# An antibody Fv against a bacterial antibiotic biosynthesis monooxygenase

Let's begin with a glutamate. It sits on a helix of our target, a bacterial antibiotic biosynthesis monooxygenase, where both chains of an antibody Fv converge: a phenylalanine rests against it, while a lysine and an arginine pair with its charge. Every structure and binding outcome here is computed, not measured in an experiment.

Here is the target: MILEHAILPVVPGREAEFEAAFAEALTIISGMPGFVDLTLSRSIETPNAYLLLVHWERVEDHDPGFREAPEYGRWRELLHGHYEPFPVVEHFRQVASIGMSSEPAGADAREPADADGIHPTSAAATR

And here is the starting design: VH: EVQLVESGGGLVKPGGSLRLSCAASGFTFSDYTMHWVRQTPEKRLEWVATIFPNGSQTYFPDSVKGRFTISRDNAKNSLYLQMNSLRAEDTAVYYCARFAANEDGQLIPGMSVWGQGTTVTVSS VL: DIVMTQTPLSLSVTPGQPASISCKSSQRLSNNKGFTLLNWYLQKPGQSPQLLIYYVSNRFSGVPDRFSGSGSGTDFTLKISRVEAEDVGVYYCMQKDLNTRTFGGGTKVEIK

Predicted complex (target, then binder):
Amino acid sequence: MILEHAILPVVPGREAEFEAAFAEALTIISGMPGFVDLTLSRSIETPNAYLLLVHWERVEDHDPGFREAPEYGRWRELLHGHYEPFPVVEHFRQVASIGMSSEPAGADAREPADADGIHPTSAAATR
Amino acid sequence: EVQLVESGGGLVKPGGSLRLSCAASGFTFSDYTMHWVRQTPEKRLEWVATIFPNGSQTYFPDSVKGRFTISRDNAKNSLYLQMNSLRAEDTAVYYCARFAANEDGQLIPGMSVWGQGTTVTVSS
Amino acid sequence: DIVMTQTPLSLSVTPGQPASISCKSSQRLSNNKGFTLLNWYLQKPGQSPQLLIYYVSNRFSGVPDRFSGSGSGTDFTLKISRVEAEDVGVYYCMQKDLNTRTFGGGTKVEIK
Repeated sequence: MILEHAILPVVPGREAEFEAAFAEALTIISGMPGFVDLTLSRSIETPNAYLLLVHWERVEDHDPGFREAPEYGRWRELLHGHYEPFPVVEHFRQVASIGMSSEPAGADAREPADADGIHPTSAAATR
Repeated sequence: EVQLVESGGGLVKPGGSLRLSCAASGFTFSDYTMHWVRQTPEKRLEWVATIFPNGSQTYFPDSVKGRFTISRDNAKNSLYLQMNSLRAEDTAVYYCARFAANEDGQLIPGMSVWGQGTTVTVSS
Repeated sequence: DIVMTQTPLSLSVTPGQPASISCKSSQRLSNNKGFTLLNWYLQKPGQSPQLLIYYVSNRFSGVPDRFSGSGSGTDFTLKISRVEAEDVGVYYCMQKDLNTRTFGGGTKVEIK
């Protein structure tokens, strides 16, 4: 399992439009071969910056898999216009982790991409 | 209290036009995607329009595309549906609906806040 | 175009008994079993629809734990473990893809 990581610098004042576009794009990435889960988080300190984390089974499922899929064109159309500058995408292999012993009652589990408040994955995260 | 209130429904002849309004209160209207959904006399629910928070994107099903226009005025907390070339099949109760959010304000793909609806009847 | 088919069309349930509602899509909704944009709504008599379940199985805020959703691919189910009088109404499934949102035809639940 591989982690895709990007910091997404959204043009200030376009945060609501970006989040709406992301919500529309979720069906694109979530249907892709090798997709596991994702989270999109908004920075507290820098409110126009977003942290994207996507888990793929293999790095090839993201690049070239998703990047060369027909679905990627619509992904770009929805998301790429929101960034300034264009983000850097990196991939990580997990080295160590420590788990939580319980999940919040009535809330979505973290594993299904933290579905409560998931916003669409940015195209920068997939370039 | 979070509220959506529709207005502008009525009786209209086939081929006619009607403009629906939805007044929003109790939340930051400009942060949310908004929808129009209709309920037919047979009680079927049909999505008819979506508009992004700044109005940059709009979406329609093929059944109304080209005839209906969705718009919003964020300064007035108002959502609109312009319906042209109306047909008998457009007879329904029209609801405005807001994109869902959880208790922490995180967006959830769904529609959690709905108005009471306004009735449109297309009849000769 | 995705068609959502609900069965049964109506259901009469003795209070305290379980109920099960099926929703079938004409096409596979997701290749990822844990992540499908499939929601359930309840419209109580004289009211507007309300969101119950999102992403197949997640209860929306304030929805009792007697409601549970499941399914994958083309077959989805809403279960009510013990039906109460307040659960009466019409239940709709809805799928969302990028450009469209499609509701099922509805299932009326009544108490007998």

That glutamate is Glu24. Binder residues carry HC or LC, for heavy or light chain, and unmarked residues belong to the target. Numbering is sequential along each chain. Each step modifies the running best, initially the starting design, and is judged against it.

## Step 1: HC N54P

We begin in CDR-H2, putting proline in place of HC Asn54, which lies against Glu17 and hydrogen-bonds to it through the backbone. The variant ranks far lower, with no reliable binding pose. Proline has no backbone NH to offer a carboxylate, and it may also distort the loop.

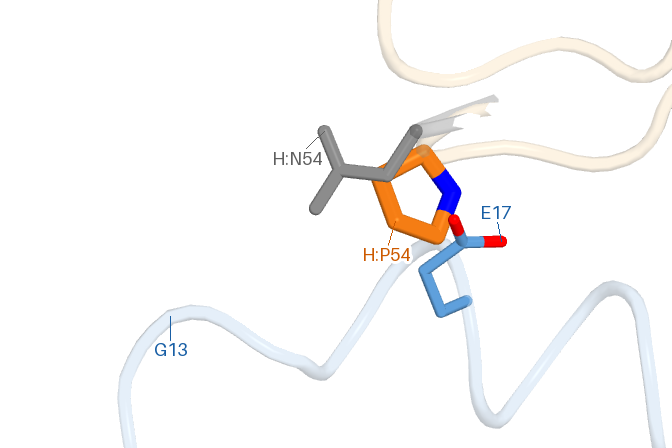
HC N54P is overlaid on the earlier pose, with the old side chain gray, the new one orange, and target Gly13 and Glu17 blue. In every panel, a dashed line is a polar contact in that particular model; a bond that most other predictions lack is treated as absent in the text.

## Step 2: HC S30F/L107M

HC Ser30, in CDR-H1, only grazes Ala16, while HC Leu107, in CDR-H3, rests on Glu19. The calculation strongly disfavors the pair and cannot place the antibody with confidence. Either phenylalanine's bulk or methionine's flexibility could be responsible.

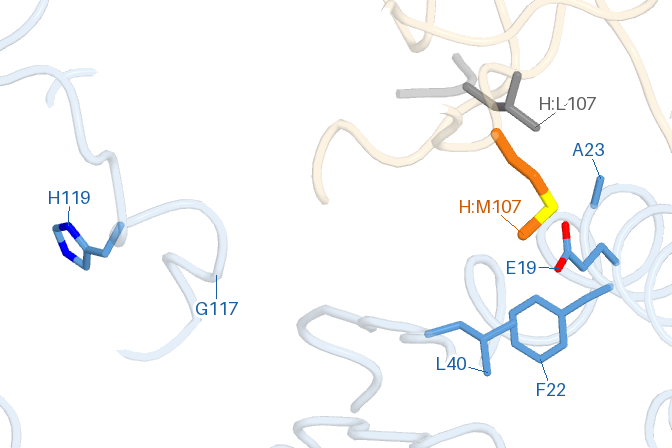
HC L107M is shown with target Glu19, Phe22 and Ala23.

## Step 3: LC Y55R/L98V

Now to the light chain, where LC Tyr55 in CDR-L2 brushes Leu26 and Ile118, and LC Leu98 in CDR-L3 sits against Ile28 and Arg74. This combination ranks much lower, and its pose is uncertain. Valine may be too short to reach Ile28, but we cannot separate that from the added charge.

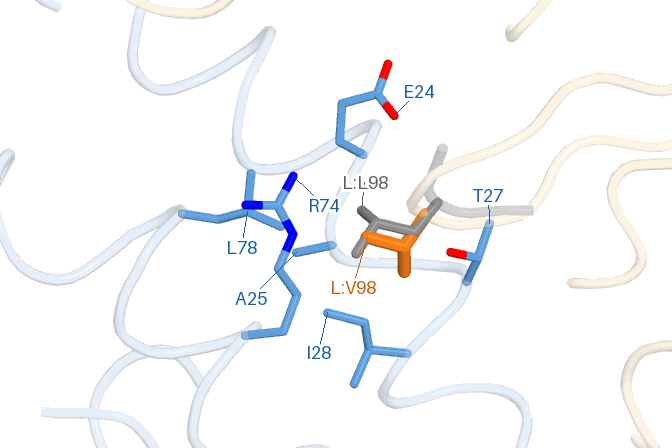
LC L98V appears with target Ile28, Arg74 and Leu78.

## Step 4: LC Y55F

Suppose we remove just the hydroxyl from LC Tyr55, at the margin of Leu26 and Ile118. The ranking hardly moves, so we keep the starting design. Phenylalanine still skims Leu26, and in a shifted pose HC Asn54 gains a hydrogen bond to Glu17. The hydroxyl seems dispensable.

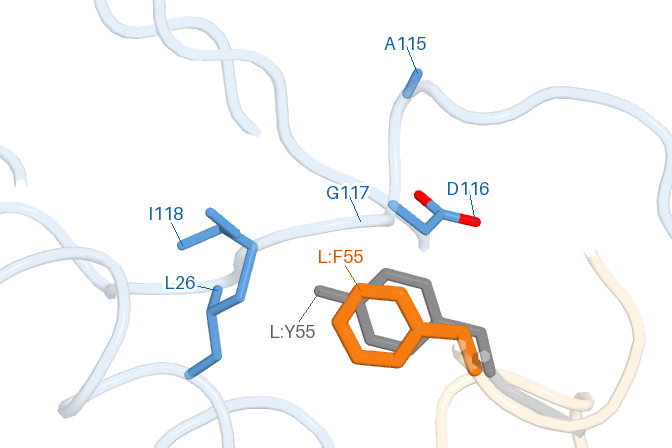
LC Y55F is shown with target Leu26, Asp116 and Ile118.

## Step 5: HC L107N

Here asparagine replaces HC Leu107, the residue lying against Glu19. The substitution is heavily disfavored, leaving no trustworthy pose. Remember that glutamate has a nonpolar stem beneath its charge; leucine probably covers that surface better than a polar amide can.

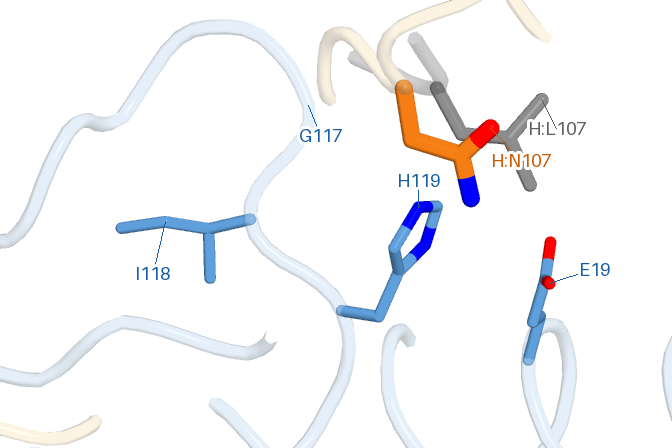
HC L107N is overlaid on the earlier pose, with target Glu19, Ile118 and His119.

## Step 6: LC L37F

In CDR-L1, LC Leu37 contacts Thr27, and we exchange it for an aromatic ring. The design ranks higher and becomes the running best.

LC Phe37 reaches Leu26 as well as Thr27. The pose shifts, adding hydrogen bonds from LC Asn31 to the backbone of target Ser30 and from LC Lys96 to Thr27. The larger ring likely fills space along the helix that leucine leaves open.

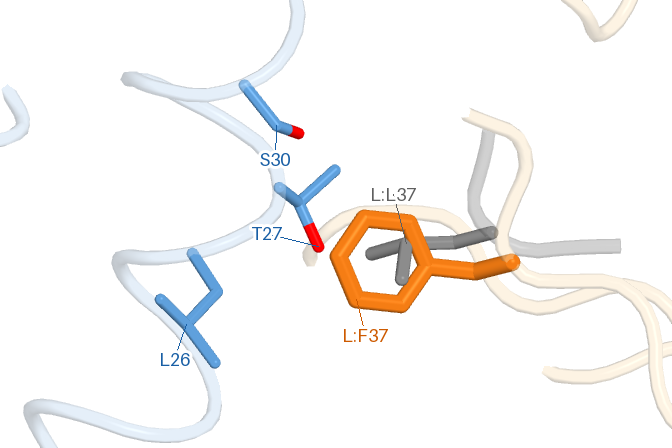
LC L37F appears with target Leu26, Thr27 and Ser30.

## Step 7: HC S30A/S56Y

Next, a pair of serines changes. HC Ser30 lightly touches Ala16, whereas HC Ser56 nestles against Glu17, hydrogen-bonding through backbone and side chain. The result ranks lower.

HC Ala30 keeps the faint contact, but HC Tyr56 has no lasting hold on the target. Losing the Glu17 bonds with nothing in return is the likely cost, although neither substitution is tested alone.

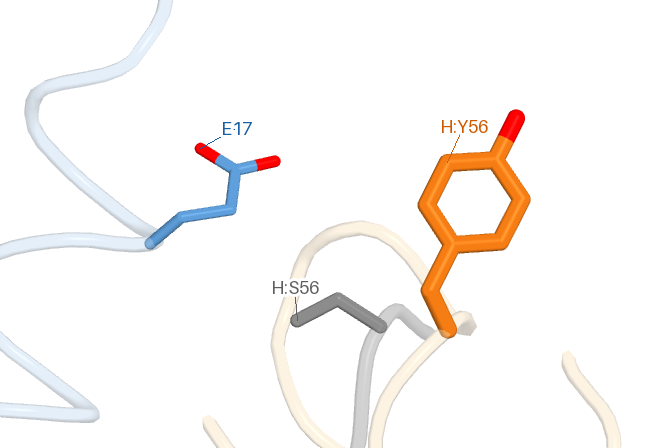
HC S56Y is shown with target Glu17.

## Step 8: HC P53K with LC Y55L

HC Pro53, in CDR-H2, fits against Ala16, Glu17 and Ala20, and LC Tyr55 just reaches Leu26. Replacing both is strongly disfavored by the calculation, and no dependable pose emerges. A long, charged lysine may suit that alanine surface poorly, though losing the light-chain ring could also matter.

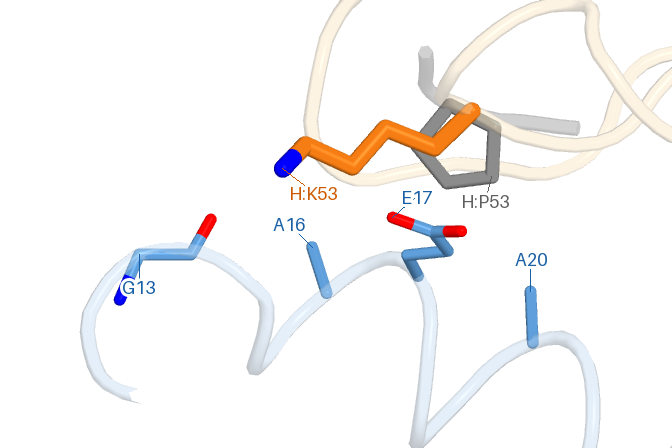
HC P53K appears with target Ala16, Glu17 and Ala20.

## Step 9: HC G105E with LC K33N/F35I

HC Gly105, in CDR-H3, has no consistent target partner. In CDR-L1, LC Lys33 forms a salt bridge with Glu57, and LC Phe35 lies against the target's Ser30, Phe35 and Val36. Together, the substitutions rank far lower.

There is no credible pose to inspect. Removing both a charge pair and an aromatic contact plausibly undermines CDR-L1, and replacing glycine may strain CDR-H3.

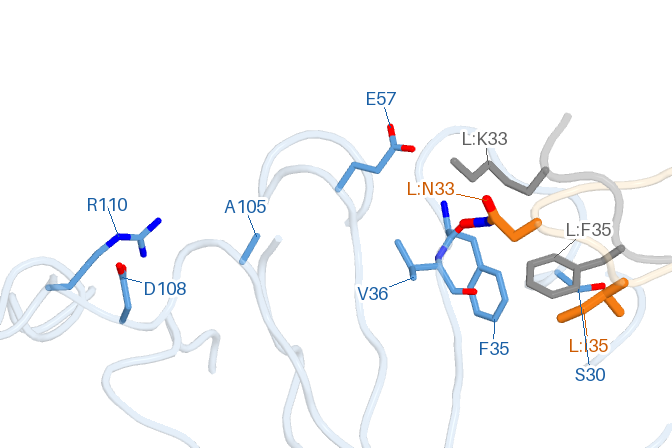
LC K33N/F35I is shown with target Ser30, Phe35, Val36 and Glu57.

## Step 10: LC L98K

We return to LC Leu98, now resting on Glu24 and Ile28, and make it lysine. The calculation disfavors this sharply, and the binding geometry is unresolved. Despite the neighboring glutamate, this position appears to need nonpolar contact with Ile28. Nearby Arg74 might also repel a positive charge.

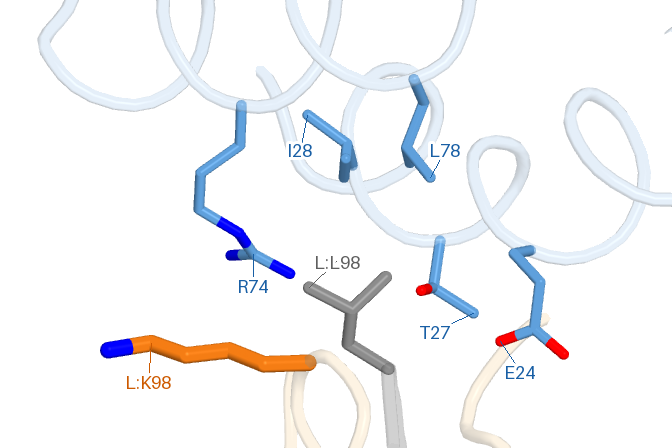
LC L98K appears with target Glu24, Ile28 and Arg74.

## Step 11: HC N54S with LC N99G

Both residues get smaller here. HC Asn54 has its packing and backbone bond with Glu17, while LC Asn99, in CDR-L3, scarcely meets Arg74. The calculation favors the pair, and we carry both forward.

HC Ser54 keeps the backbone bond and adds its hydroxyl as a partner for Glu17. The backbone of LC Gly99 bonds to Glu24. As the pose adjusts, HC Tyr59 settles against Glu24, and LC Asn31 loses its bond to target Ser30. Serine's short reach and glycine's backbone freedom may each help; we cannot divide the credit.

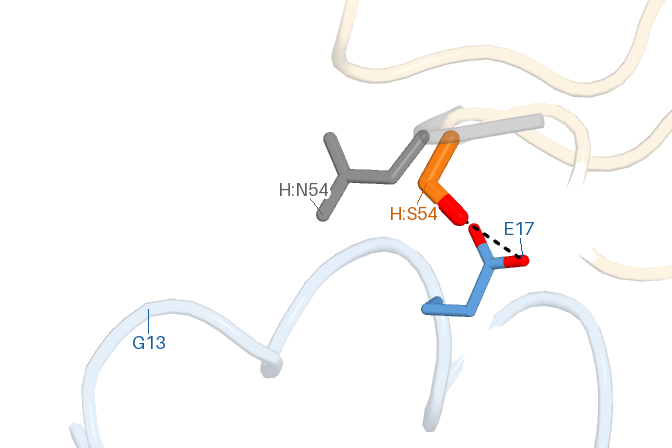
HC N54S is shown with target Gly13 and Glu17.

## Step 12: LC K96I

Now consider the lysine we met at the outset. LC Lys96, in CDR-L3, makes a salt bridge with Glu24 and a hydrogen bond with Thr27. With isoleucine there, the design ranks about level, and the running best stands.

LC Ile96 only brushes Thr27. In the shifted pose, the backbone of LC Leu98 bonds to Thr27, and HC Tyr59 leaves Glu24. Perhaps the lysine is expendable because LC Arg101 also pairs with Glu24.

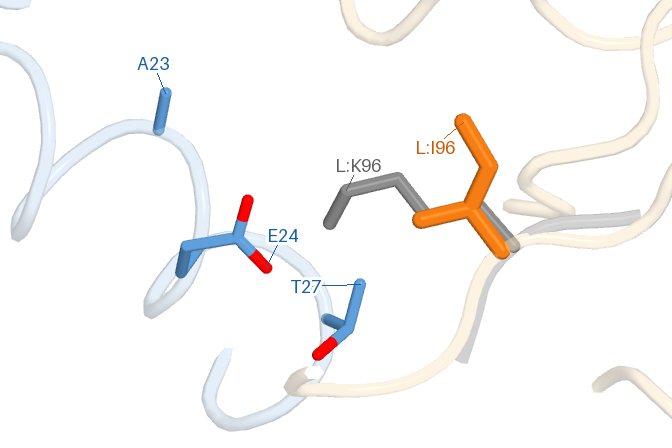
LC K96I appears with target Ala23, Glu24 and Thr27.

## Step 13: HC P53Y with LC Y55Q/K96Y

This time we replace HC Pro53 on Ala16, Glu17 and Ala20, LC Tyr55 at the edge of Leu26, and LC Lys96 on Glu24 and Thr27. The variant ranks far below the running best, without a convincing pose. Either new tyrosine could crowd the helix, but the cause is not isolated.

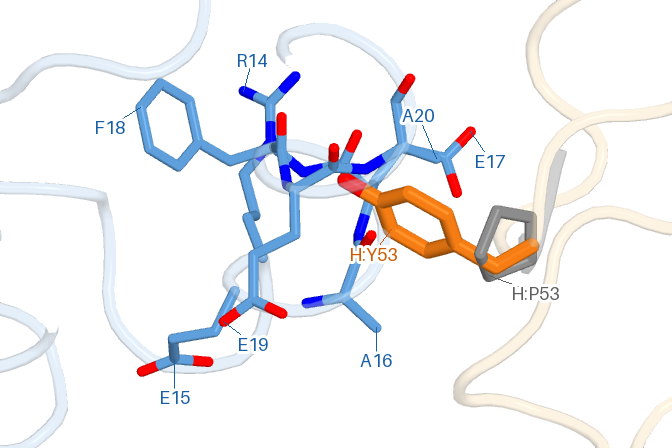
HC P53Y is overlaid on the earlier pose, with target Ala16, Glu17 and Ala20.

## Step 14: HC S56E/P109L with LC K96I

Going in, HC Ser56 hydrogen-bonds to Glu17, HC Pro109 in CDR-H3 makes no stable contact, and LC Lys96 engages Glu24 and Thr27. This set ranks higher, and all three substitutions join the running best.

HC Glu56 trades the serine's bonds for a salt bridge with Arg14, while sitting close to the like charge of Glu17. HC Leu109 covers Ala23 and Glu24, and LC Ile96 grazes Thr27. The pose moves, taking HC Tyr59 off Glu24. Since LC K96I alone changes little, the gain probably involves the new charge pair, the new nonpolar contact, or both.

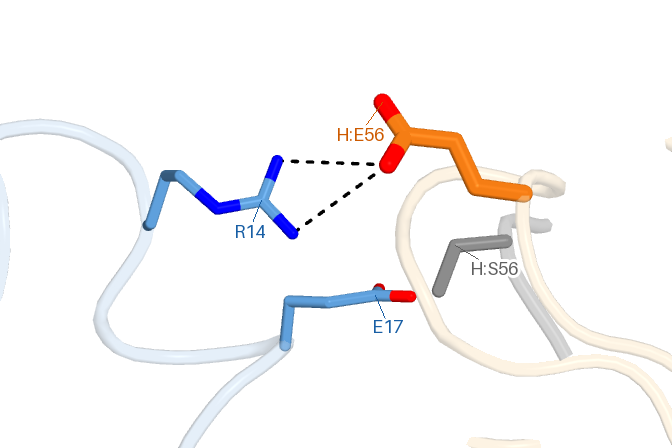
HC S56E is shown with target Arg14 and Glu17.

## Step 15: HC P53N

Here HC Pro53, still against Ala16, Glu17 and Ala20, becomes asparagine with no accompanying change. The calculation strongly disfavors it, so proline stays.

HC Asn53 retains only Glu17. The antibody shifts: HC Phe52 leaves Glu17 and Ala20 and meets Leu78, and HC Glu56 loses Arg14. New contacts from HC Tyr59 to Arg74 and LC Lys33 to Val36 evidently do not compensate. Proline's compact ring likely both fits the alanines and holds CDR-H2 in register.

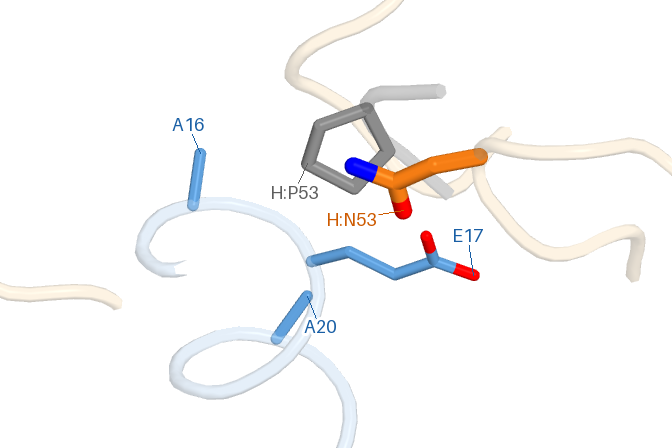
HC P53N appears with target Ala16, Glu17 and Ala20.

## What this target asks of a binder

The overall best comes from step 14. It carries HC N54S/S56E/P109L and LC L37F/K96I/N99G, ranks far above the start, and has a confidently predicted interface.

Here is its sequence: VH: EVQLVESGGGLVKPGGSLRLSCAASGFTFSDYTMHWVRQTPEKRLEWVATIFPSGEQTYFPDSVKGRFTISRDNAKNSLYLQMNSLRAEDTAVYYCARFAANEDGQLILGMSVWGQGTTVTVSS VL: DIVMTQTPLSLSVTPGQPASISCKSSQRLSNNKGFTFLNWYLQKPGQSPQLLIYYVSNRFSGVPDRFSGSGSGTDFTLKISRVEAEDVGVYYCMQIDLGTRTFGGGTKVEIK

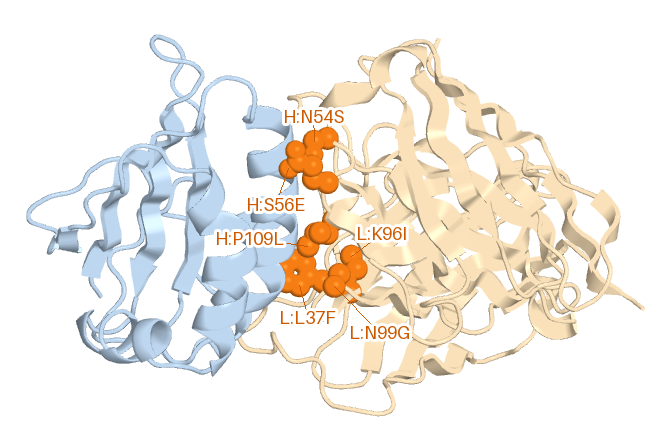
The final complex shows the target in pale blue and the binder in pale orange, with side chains that differ from the start as orange spheres.

Let's walk along the site. At one end, the predictions favor aromatic HC Phe52 and compact HC Pro53 on the alanine-rich helix, with a small hydrogen-bond donor, HC Ser54, facing Glu17 and acidic HC Glu56 facing Arg14.

In the middle, they favor nonpolar cover: HC Leu107 on Glu19, HC Phe99 and HC Leu109 on Ala23, and LC Leu98 on Ile28. Our opening glutamate keeps LC Arg101 as its charged partner, while LC position 96 accepts lysine or isoleucine.

At the far end, they favor aromatic rings, with LC Phe37 across Leu26, Thr27 and Ser30, and LC Phe35 against target Ser30 and Phe35. Beside them, LC Asn31 bonds to the Gly31 backbone and LC Lys33 pairs with Glu57. Of the retained substitutions, only LC L37F shows a benefit in isolation.

As for what to avoid, the predictions argue against replacing HC Pro53, putting proline at HC position 54, or placing polar side chains where HC Leu107 and LC Leu98 sit, even with a glutamate next door.